Engineer: The target is an arsenate reductase from Pseudomonadota, with this sequence: MITIYGIKNCNSMKKAFDWLAANGIEYHFHDYKKSGIDVATLERWASEAGWKKLLNTQGLTWRGLEESEKQDIDAARAIALMVAKPSLIKRPVIEGGRQLLVGLDESAFAAALKD

The starting design is a 94-residue minibinder: QLLSFEEVAAKFEDYFEDFKDRVDNEEDSLSEKELERRFERFFEDFREASSGNGRKADIIIRIFKRLFSKGKSFDKIFNALKNGDQESLEELLQ

Computed backbone of the complex, before any changes:
């Protein structure tokens, strides 16, 4: 089963949903804002893709953190921040294909999700 | 019509949370210039929504800008606005 994670009204998510529909791929959507995300899931993703790929440092939630919260981040701290503030998690994240997908990359989508 | 400073500050925080959610939900990344434009639009919208309370709205926006430029977190800024009185906060602008 393909699961796509993210935030429903995001531009990147809209493009990802359109791509999945256009390619006939059935999926379950997990909304970070509605359901949150647990530590175990983020630990699996960080183990597979690296916590730096998961952490969204380009948005307003990141910019609104204390400077001390942004310095000397390791995997454990990054995961704690992402659990507390799901907007800090990159989107989309797609599980269930050949490999974990992080971010909008249609050629990577094709490689992981199509035969 | 006329709101206390505390009431205008609470309204500002509500408006800001909606603004923050929209920006974070819509964009994966923003340049510094684009972010500045989004903030200025937000501040203008808040001033417009605060008719009759314009001086208090302006004081709140100026304090937000000053504390944010000093690297304070959003949480700390809103705690300061919530716990401070108008006169004490105006002194920060001196």
């Amino acid at each position: 089963m393909i699961t796509i994670y993210g935030i429903k009204n995001c531009n990147s998510m809209k493009k990802a949903f359109d791509w999945l529909a256009a390619n006939g791929i059935e999926y379950h959507f997990h909304d970070y804002k509605k359901s949150g995300i647990d530590v175990a899931t983020l630990e699996r993703w960080a183990s597979e893709a690296g916590w730096k790929k998961l952490l969204n440092t380009q948005g307003l939630t990141w910019r609104g953190l204390e400077e001390s919260e942004k310095q000397d981040i390791d995997a454990a701290r990054a995961i704690a921040l992402m659990v507390a503030k799901p907007s800090l998690i990159k989107r989309p994240v797609i599980e269930g294909g050949r490999q974990l997908l992080v971010g909008l990359d249609e050629s990577a989508f094709a490689a992981a999700l199509k035969d | 019509q006329l709101l206390s400073f505390e009431e205008v500050a609470a309204k500002f925080e509500d408006y800001f949370e909606d603004f923050k959610d929209r920006v974070d939900n819509e964009e994966d990344s923003l340049s510094e210039k684009e972010l500045e434009r989004r903030f200025e639009r937000f501040f203008e919208d808040f001033r417009e929504a605060s008719s009759g309370n314009g001086r208090k709205a302006d004081i709140i926006i100026r304090i937000f800008k000053r504390l944010f430029s000093k690297g304070k977190s959003f949480d700390k800024i809103f705690n300061a606005l919530k716990n401070g009185d108008q006169e004490s906060l105006e002194e920060l602008l001196q």

How does it sit?

Analyst: All the structures and binding outcomes we discuss are computed, and none is measured. Binder residues F19, K20, V23, L35, F39 and F74 gather around the target's L60. The binder's D24 hydrogen-bonds to the target's L60, T61 and R91, while its D21, D28, E32 and K76 form salt bridges with the target's K33, R91, R63 and E66, respectively. This design is our reference until a variant outranks it.

Engineer: Take the binder mutation E27R. The loop glutamate only grazes the target's N11 and R91.

Analyst: Predicted affinity is about unchanged, so the reference stays. The arginine merely brushes the target's L104, suggesting that neither long side chain contributes much.

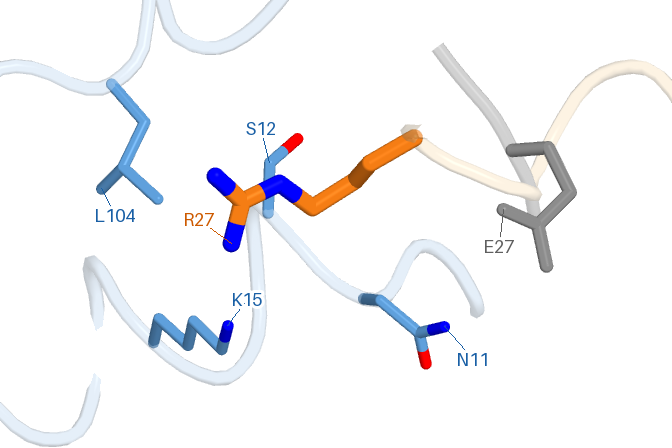
E27R near the target's N11, S12, K15 and L104, with the old side chain gray, the new one orange and target residues blue. Dashes in these pictures mark polar contacts in a single prediction; the description keeps to bonds found in a majority of the models.

Engineer: What about D24Y with F74L? D24, in helix 1, bonds to the target's L60, T61 and R91. F74, in helix 4, packs against the target's L60 and G64.

Analyst: This variant ranks worse and has no reliable binding pose. Tyrosine may be too bulky for the aspartate's hydrogen-bonding site, but the leucine could also be responsible.

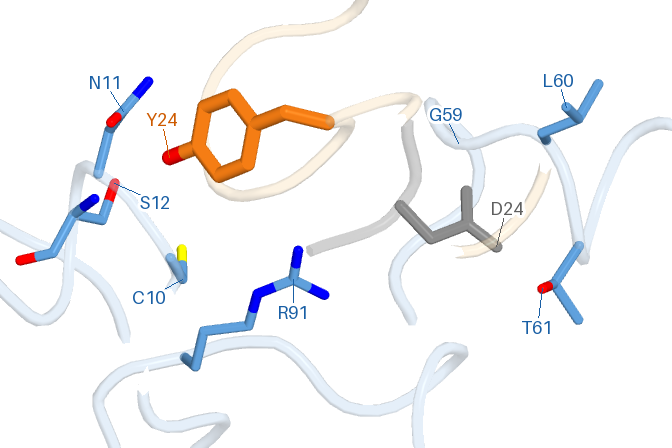
D24Y overlaid on the reference pose, with the target's G59, L60, T61 and R91.

Engineer: And E27A with F39I? E27 makes only glancing contacts, and F39, in helix 2, rests on the target's L60.

Analyst: Predicted binding is stronger, and this becomes the reference. A27 packs against the target's Q58, while I39 keeps the L60 contact. A smaller hydrophobic side chain seems sufficient there, though neither mutation can be credited separately.

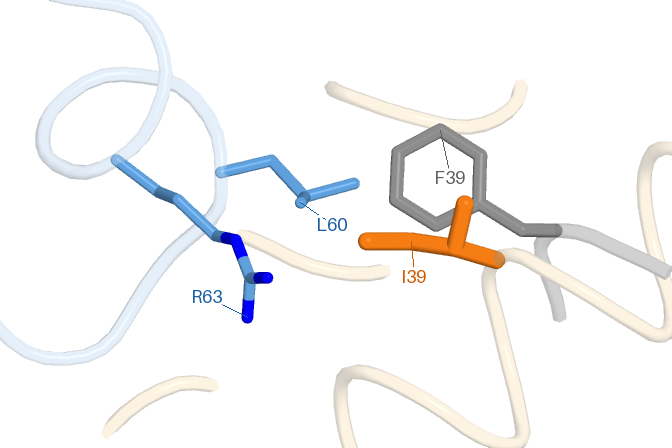
F39I beside the target's L60 and R63.

Engineer: Next is I39Q with S73F. I39 contacts the target's L60, and loop residue S73 lies against its L65 and E66, hydrogen-bonding to the latter.

Analyst: Predicted affinity decreases sharply. Q39 hardly reaches L60, and F73 keeps the packing but loses the hydrogen bonds. Putting a polar group by a leucine and removing a hydroxyl by a glutamate could both be costly.

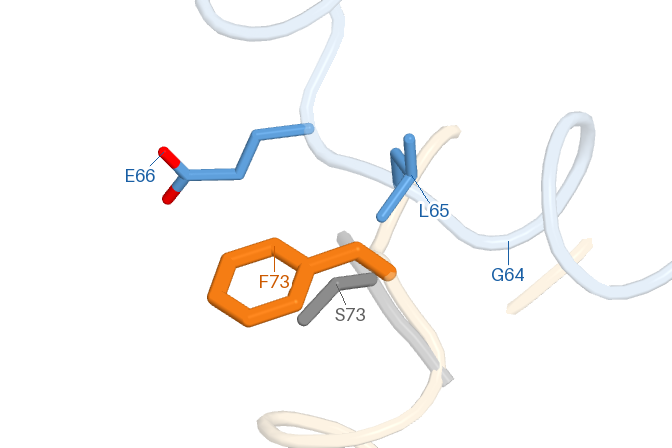
S73F with the target's G64, L65 and E66.

Engineer: How does D28N fare? In the current reference, this loop aspartate just skims the target's Q58.

Analyst: It ranks about the same and is not kept. The asparagine lies loosely near the target's N56, Q58 and R91, so the charge seems to matter little in this pose.

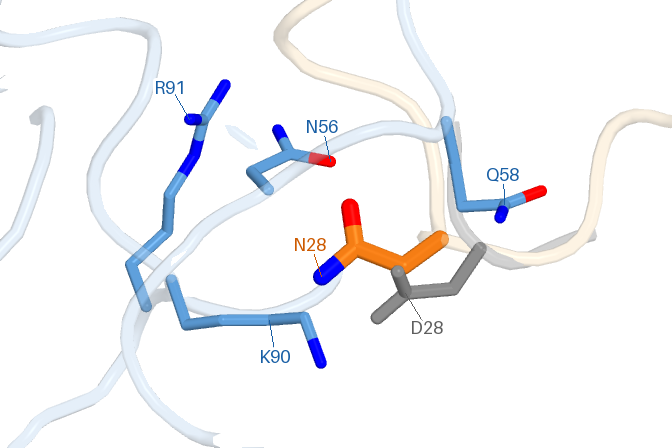
D28N among the target's N56, Q58, K90 and R91.

Engineer: Consider E26K with E36D. E26, in helix 1, now has no consistent contact, and E36, in helix 2, forms a salt bridge with the target's R63.

Analyst: The pair is expected to enhance affinity, and both carry forward. D36 keeps the bridge with a shorter side chain, and K26 lightly touches the target's N11. The binder's N25 gains a backbone bond to N11 and its L35 meets the target's G59, although other polar contacts disappear. The binder may be settling differently, through either mutation.

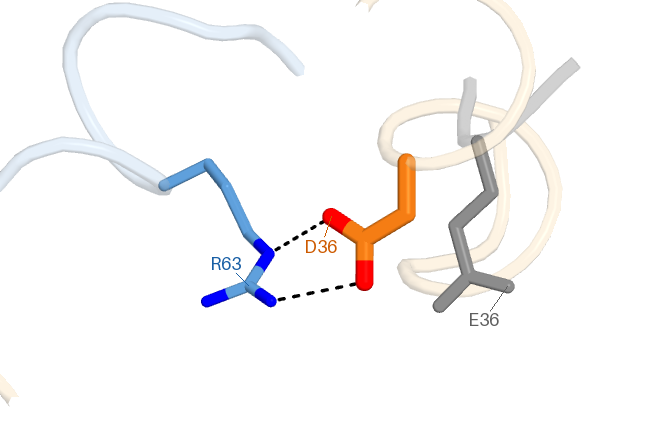
E36D beside the target's R63.

Engineer: What happens with N25S and D75S? N25, in helix 1, contacts the target's N9, C10, N11 and R91, mostly through hydrogen bonds. D75, in helix 4, pairs with the target's K85.

Analyst: Predicted binding is weaker. S25 only grazes its neighbors, and S75 gives up the salt bridge. Either loss could account for it.

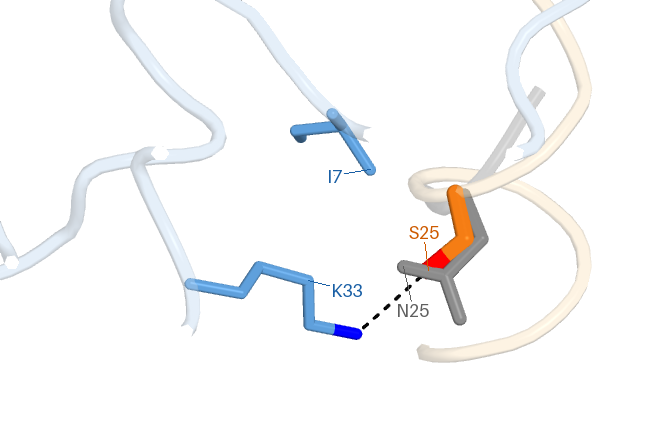
N25S with the target's I7 and K33, the earlier binder overlaid on the new pose.

Engineer: And N25V alone, replacing that same asparagine?

Analyst: Predicted affinity holds about level, leaving the reference in place. Valine packs against the target's N9 and C10, and its backbone bonds to the target's R91. Packing can apparently stand in for the amide's hydrogen bonds.

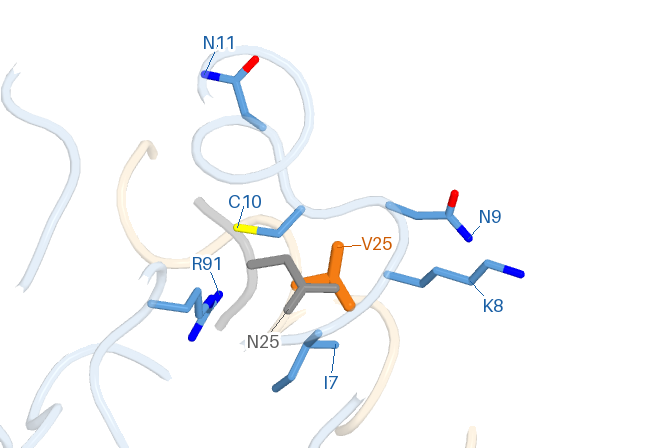
N25V with the target's N9, C10, N11 and R91.

Engineer: Now K72E with F74H. Loop residue K72 sits at the fringe of the target's E66. F74 packs on the target's L60 and G64, with a backbone bond to G64.

Analyst: Together they are expected to reduce affinity. E72 puts a negative charge close to E66, and H74 holds G64 but loses L60. Repulsion and reduced hydrophobic contact are both plausible causes.

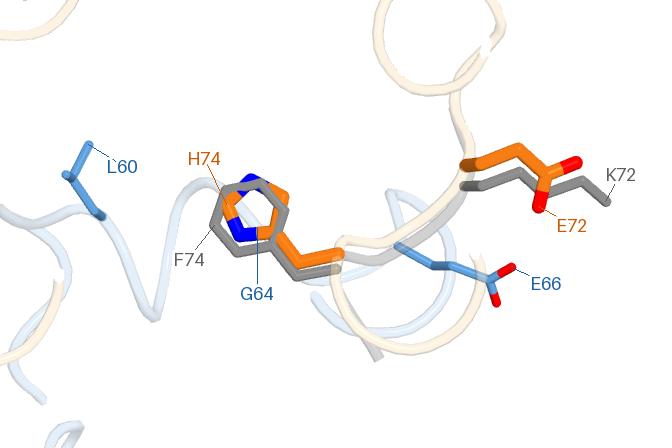
F74H and K72E with the target's L60, G64 and E66.

Engineer: What does F74T do alone to that phenylalanine's contacts?

Analyst: The variant ranks worse. Threonine also retains the target's G64 while losing its L60, and new polar contacts elsewhere do not compensate. This suggests that the large nonpolar ring matters beyond the backbone bond.

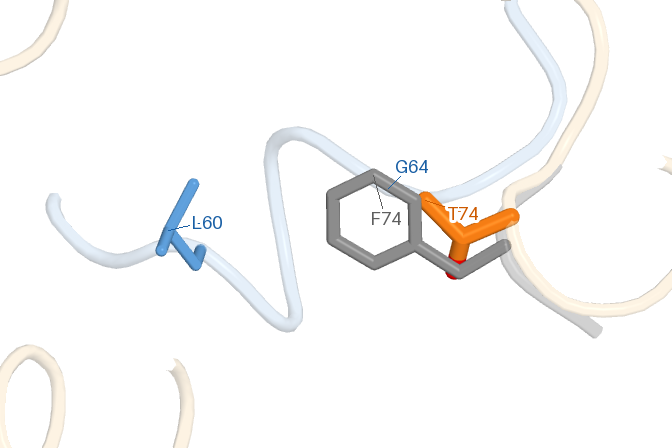
F74T beside the target's L60 and G64.

Engineer: Then D24I with F68W? D24 packs on the target's G59 and bonds to its L60, T61 and R91. F68, in helix 3, leans on the target's R63.

Analyst: Predicted binding is much weaker, and no dependable pose emerges. Isoleucine cannot make the aspartate's side-chain hydrogen bonds, and tryptophan may crowd R63, but their effects cannot be separated.

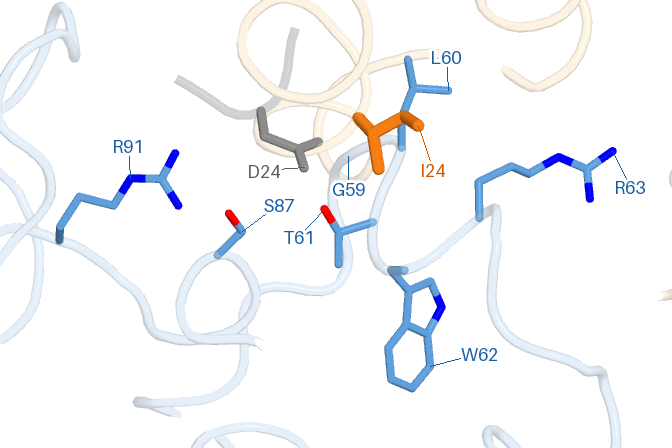
D24I overlaid on the reference pose, with the target's G59, L60, T61 and R91.

Engineer: How about F19D with D36L? F19, in helix 1, covers the target's L60, and D36 pairs with its R63.

Analyst: This ranks far worse, again with an uncertain pose. Both mutations probably mismatch their partners, placing a charge against a leucine and a hydrocarbon against an arginine.

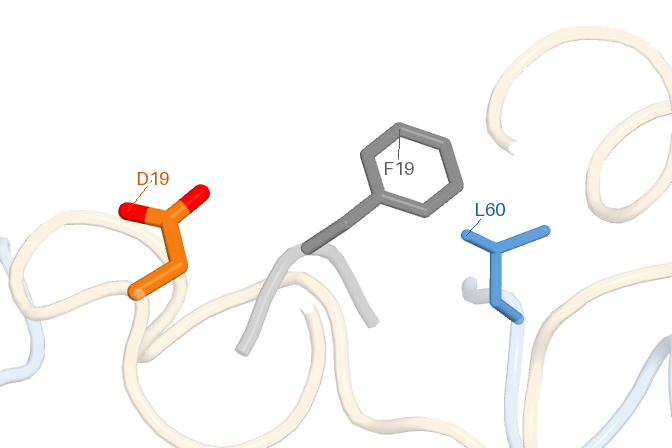
F19D overlaid on the reference pose, beside the target's L60.

Engineer: Take D24S with K76R. D24 bonds to the target's L60, T61 and R91, and K76, in helix 4, packs against its E66 in a salt bridge.

Analyst: Predicted affinity decreases. R76 preserves the lysine's contacts, whereas S24 bonds only to R91. Losing the L60 and T61 bonds is the likelier cause, although the serine is not tested alone.

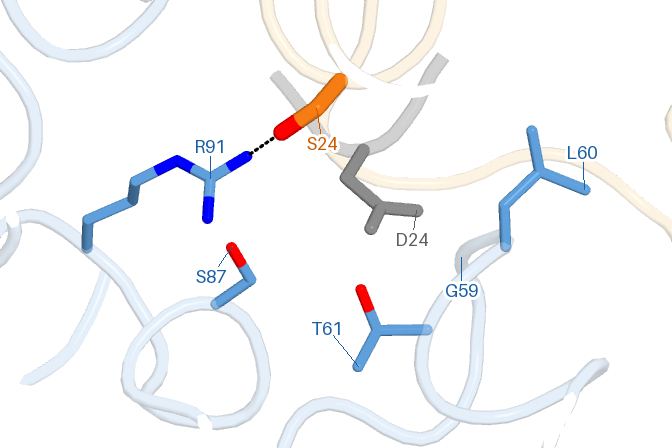
D24S with the target's G59, L60, T61 and R91.

Engineer: What about A27D? In the present reference, this loop alanine has no lasting target contact.

Analyst: Predicted binding is much stronger, making this the new reference. D27 itself only brushes the target's N11, Q58 and R91. Nearby, the binder's N25 gains contacts with the target's I7 and R91, and the backbone bond to N11 passes from N25 to K26. A short acidic side chain may help shape the loop near R91, but its direct contacts do not explain so large a gain.

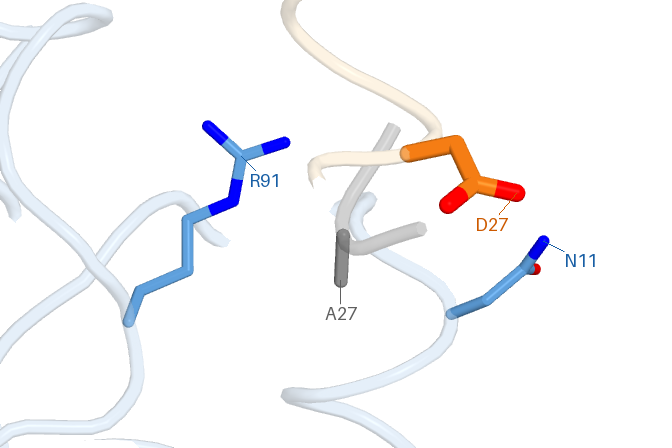
A27D near the target's N11 and R91, the earlier binder overlaid on the new pose.

Engineer: Next, L35Q. This helix 2 leucine packs against the target's G59 and L60.

Analyst: It is expected to reduce affinity. Glutamine keeps both contacts and even adds a hydrogen bond to the target's R63, while the binder's D28 loses its bond to the target's R91 backbone. The added bond probably cannot repay the cost of a polar group beside L60.

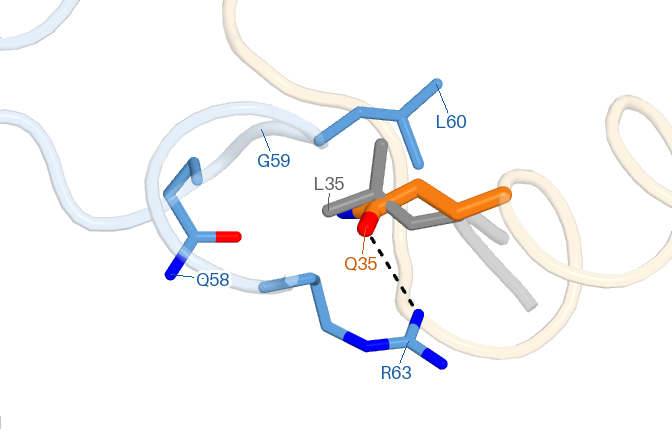
L35Q with the target's Q58, G59, L60 and R63.

Engineer: And N25L with I39L? N25 now touches the target's I7 and bonds through its backbone to the target's R91. I39 meets the target's L60.

Analyst: The combination ranks worse. L39 still contacts L60, and L25 packs on the target's I7 and C10. However, the backbone bond to the target's N11 shifts from the binder's K26 to L25, and the R91 bond disappears. That rearrangement may be unfavorable, though either mutation could be responsible.

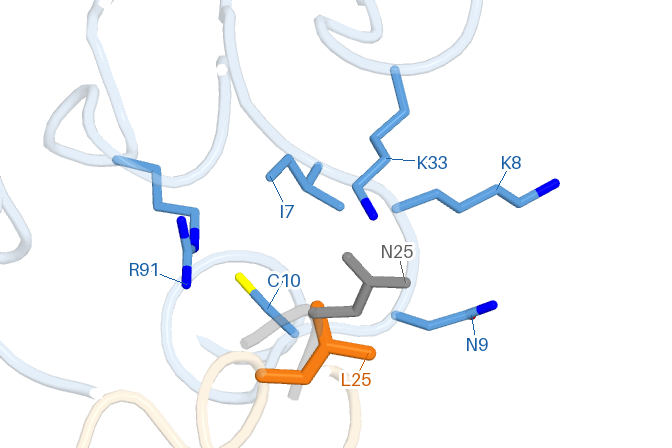
N25L with the target's I7, N9, C10 and R91.

Engineer: Suppose L35Q comes with N79D. L35 lies on the target's G59 and L60, while N79, in helix 4, makes no steady contact.

Analyst: Predicted affinity decreases steeply. Q35 bonds to the target's Q58 and R63, and the binder's D28 loses some of its hold on the target's R91. The drop exceeds that of L35Q alone, implicating N79D, but D79 has no steady contact to explain why.

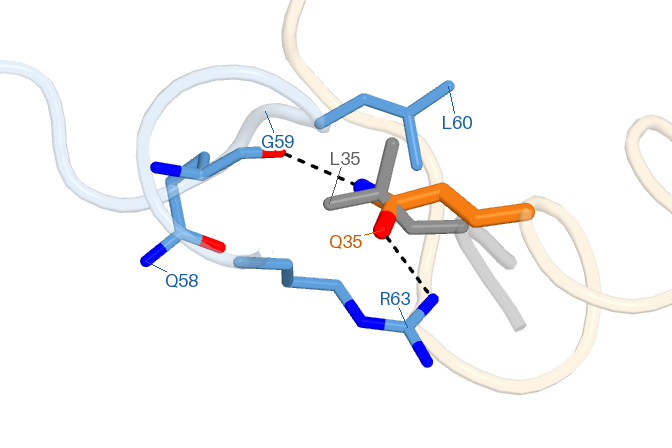
L35Q among the target's Q58, G59, L60 and R63.

Engineer: What of F16Y with N25S? F16, in helix 1, has no regular target partner, and N25 contacts the target's I7 and R91.

Analyst: Predicted binding is far weaker. Y16 scarcely touches the target's L60, and S25 sits loosely near its N9, C10 and R91. The binder's D24 also loses its packing on the target's G59. Either mutation might be loosening helix 1.

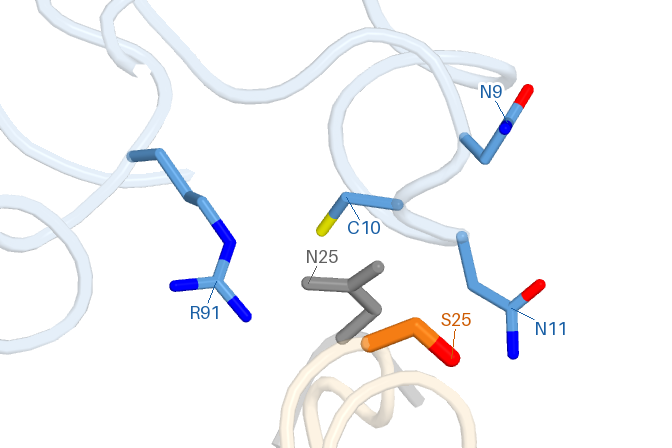
N25S with the target's N9, C10, N11 and R91, the earlier binder overlaid on the new pose.

Engineer: And N25S by itself, replacing the asparagine that meets the target's I7 and R91?

Analyst: It ranks worse, though less severely than with F16Y, so the tyrosine probably adds its own penalty. S25 contacts the target's C10 and N11 instead, displacing the binder's K26 from N11. Since valine is tolerated in an earlier reference, serine may simply be too small.

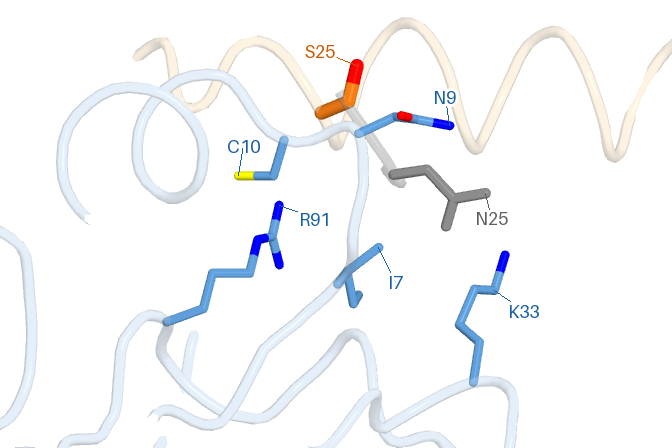
N25S with the target's I7, N9, C10, K33 and R91.

Engineer: Which design comes out best overall?

Analyst: The A27D variant, which differs from the start by E26K, E27D, E36D and F39I. It ranks far better than the starting design, and its predicted interface is confident.

Its sequence is: QLLSFEEVAAKFEDYFEDFKDRVDNKDDSLSEKELDRRIERFFEDFREASSGNGRKADIIIRIFKRLFSKGKSFDKIFNALKNGDQESLEELLQ

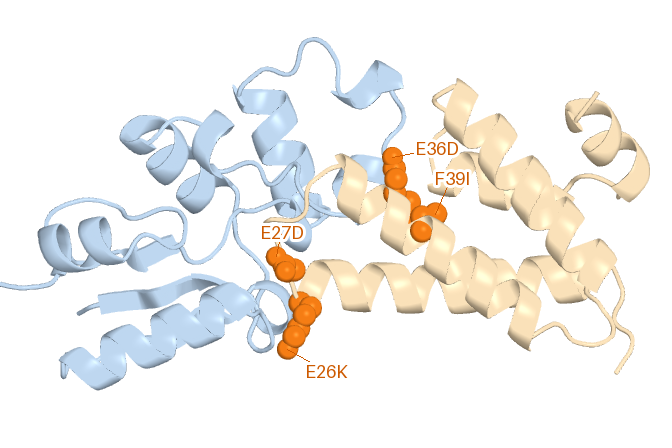
The whole final complex, with the target pale blue, the binder pale orange and side chains that differ from the start as orange spheres.

Engineer: So what does this target want from a binder?

Analyst: The predictions favor a nonpolar surround for the target's L60, including binder residues F19, V23, L35 and I39. They also favor F74, although in the final pose it rests on the target's G64. Beside that patch, the binder's D24 bonds to the target's L60, T61 and R91. Every variant replacing it ranks worse, though each carries a second mutation.

Near the target's N11 and R91, the predictions prefer aspartate at binder position 27 and asparagine at 25, with valine a possible alternative there. Around the edge, the best design matches charges, pairing its D28 with the target's R91, its E32 and D36 with R63, and its K76 with E66.

They disfavor polar replacements at binder positions 35 and 74, and serine at 25. Paired mutations also caution against polar groups at 19 and 39, bulk at 24, an acid facing the target's E66, and the binder mutations F16Y and N79D. An extra hydrogen bond is not expected to enhance affinity if it comes at the expense of the nonpolar patch.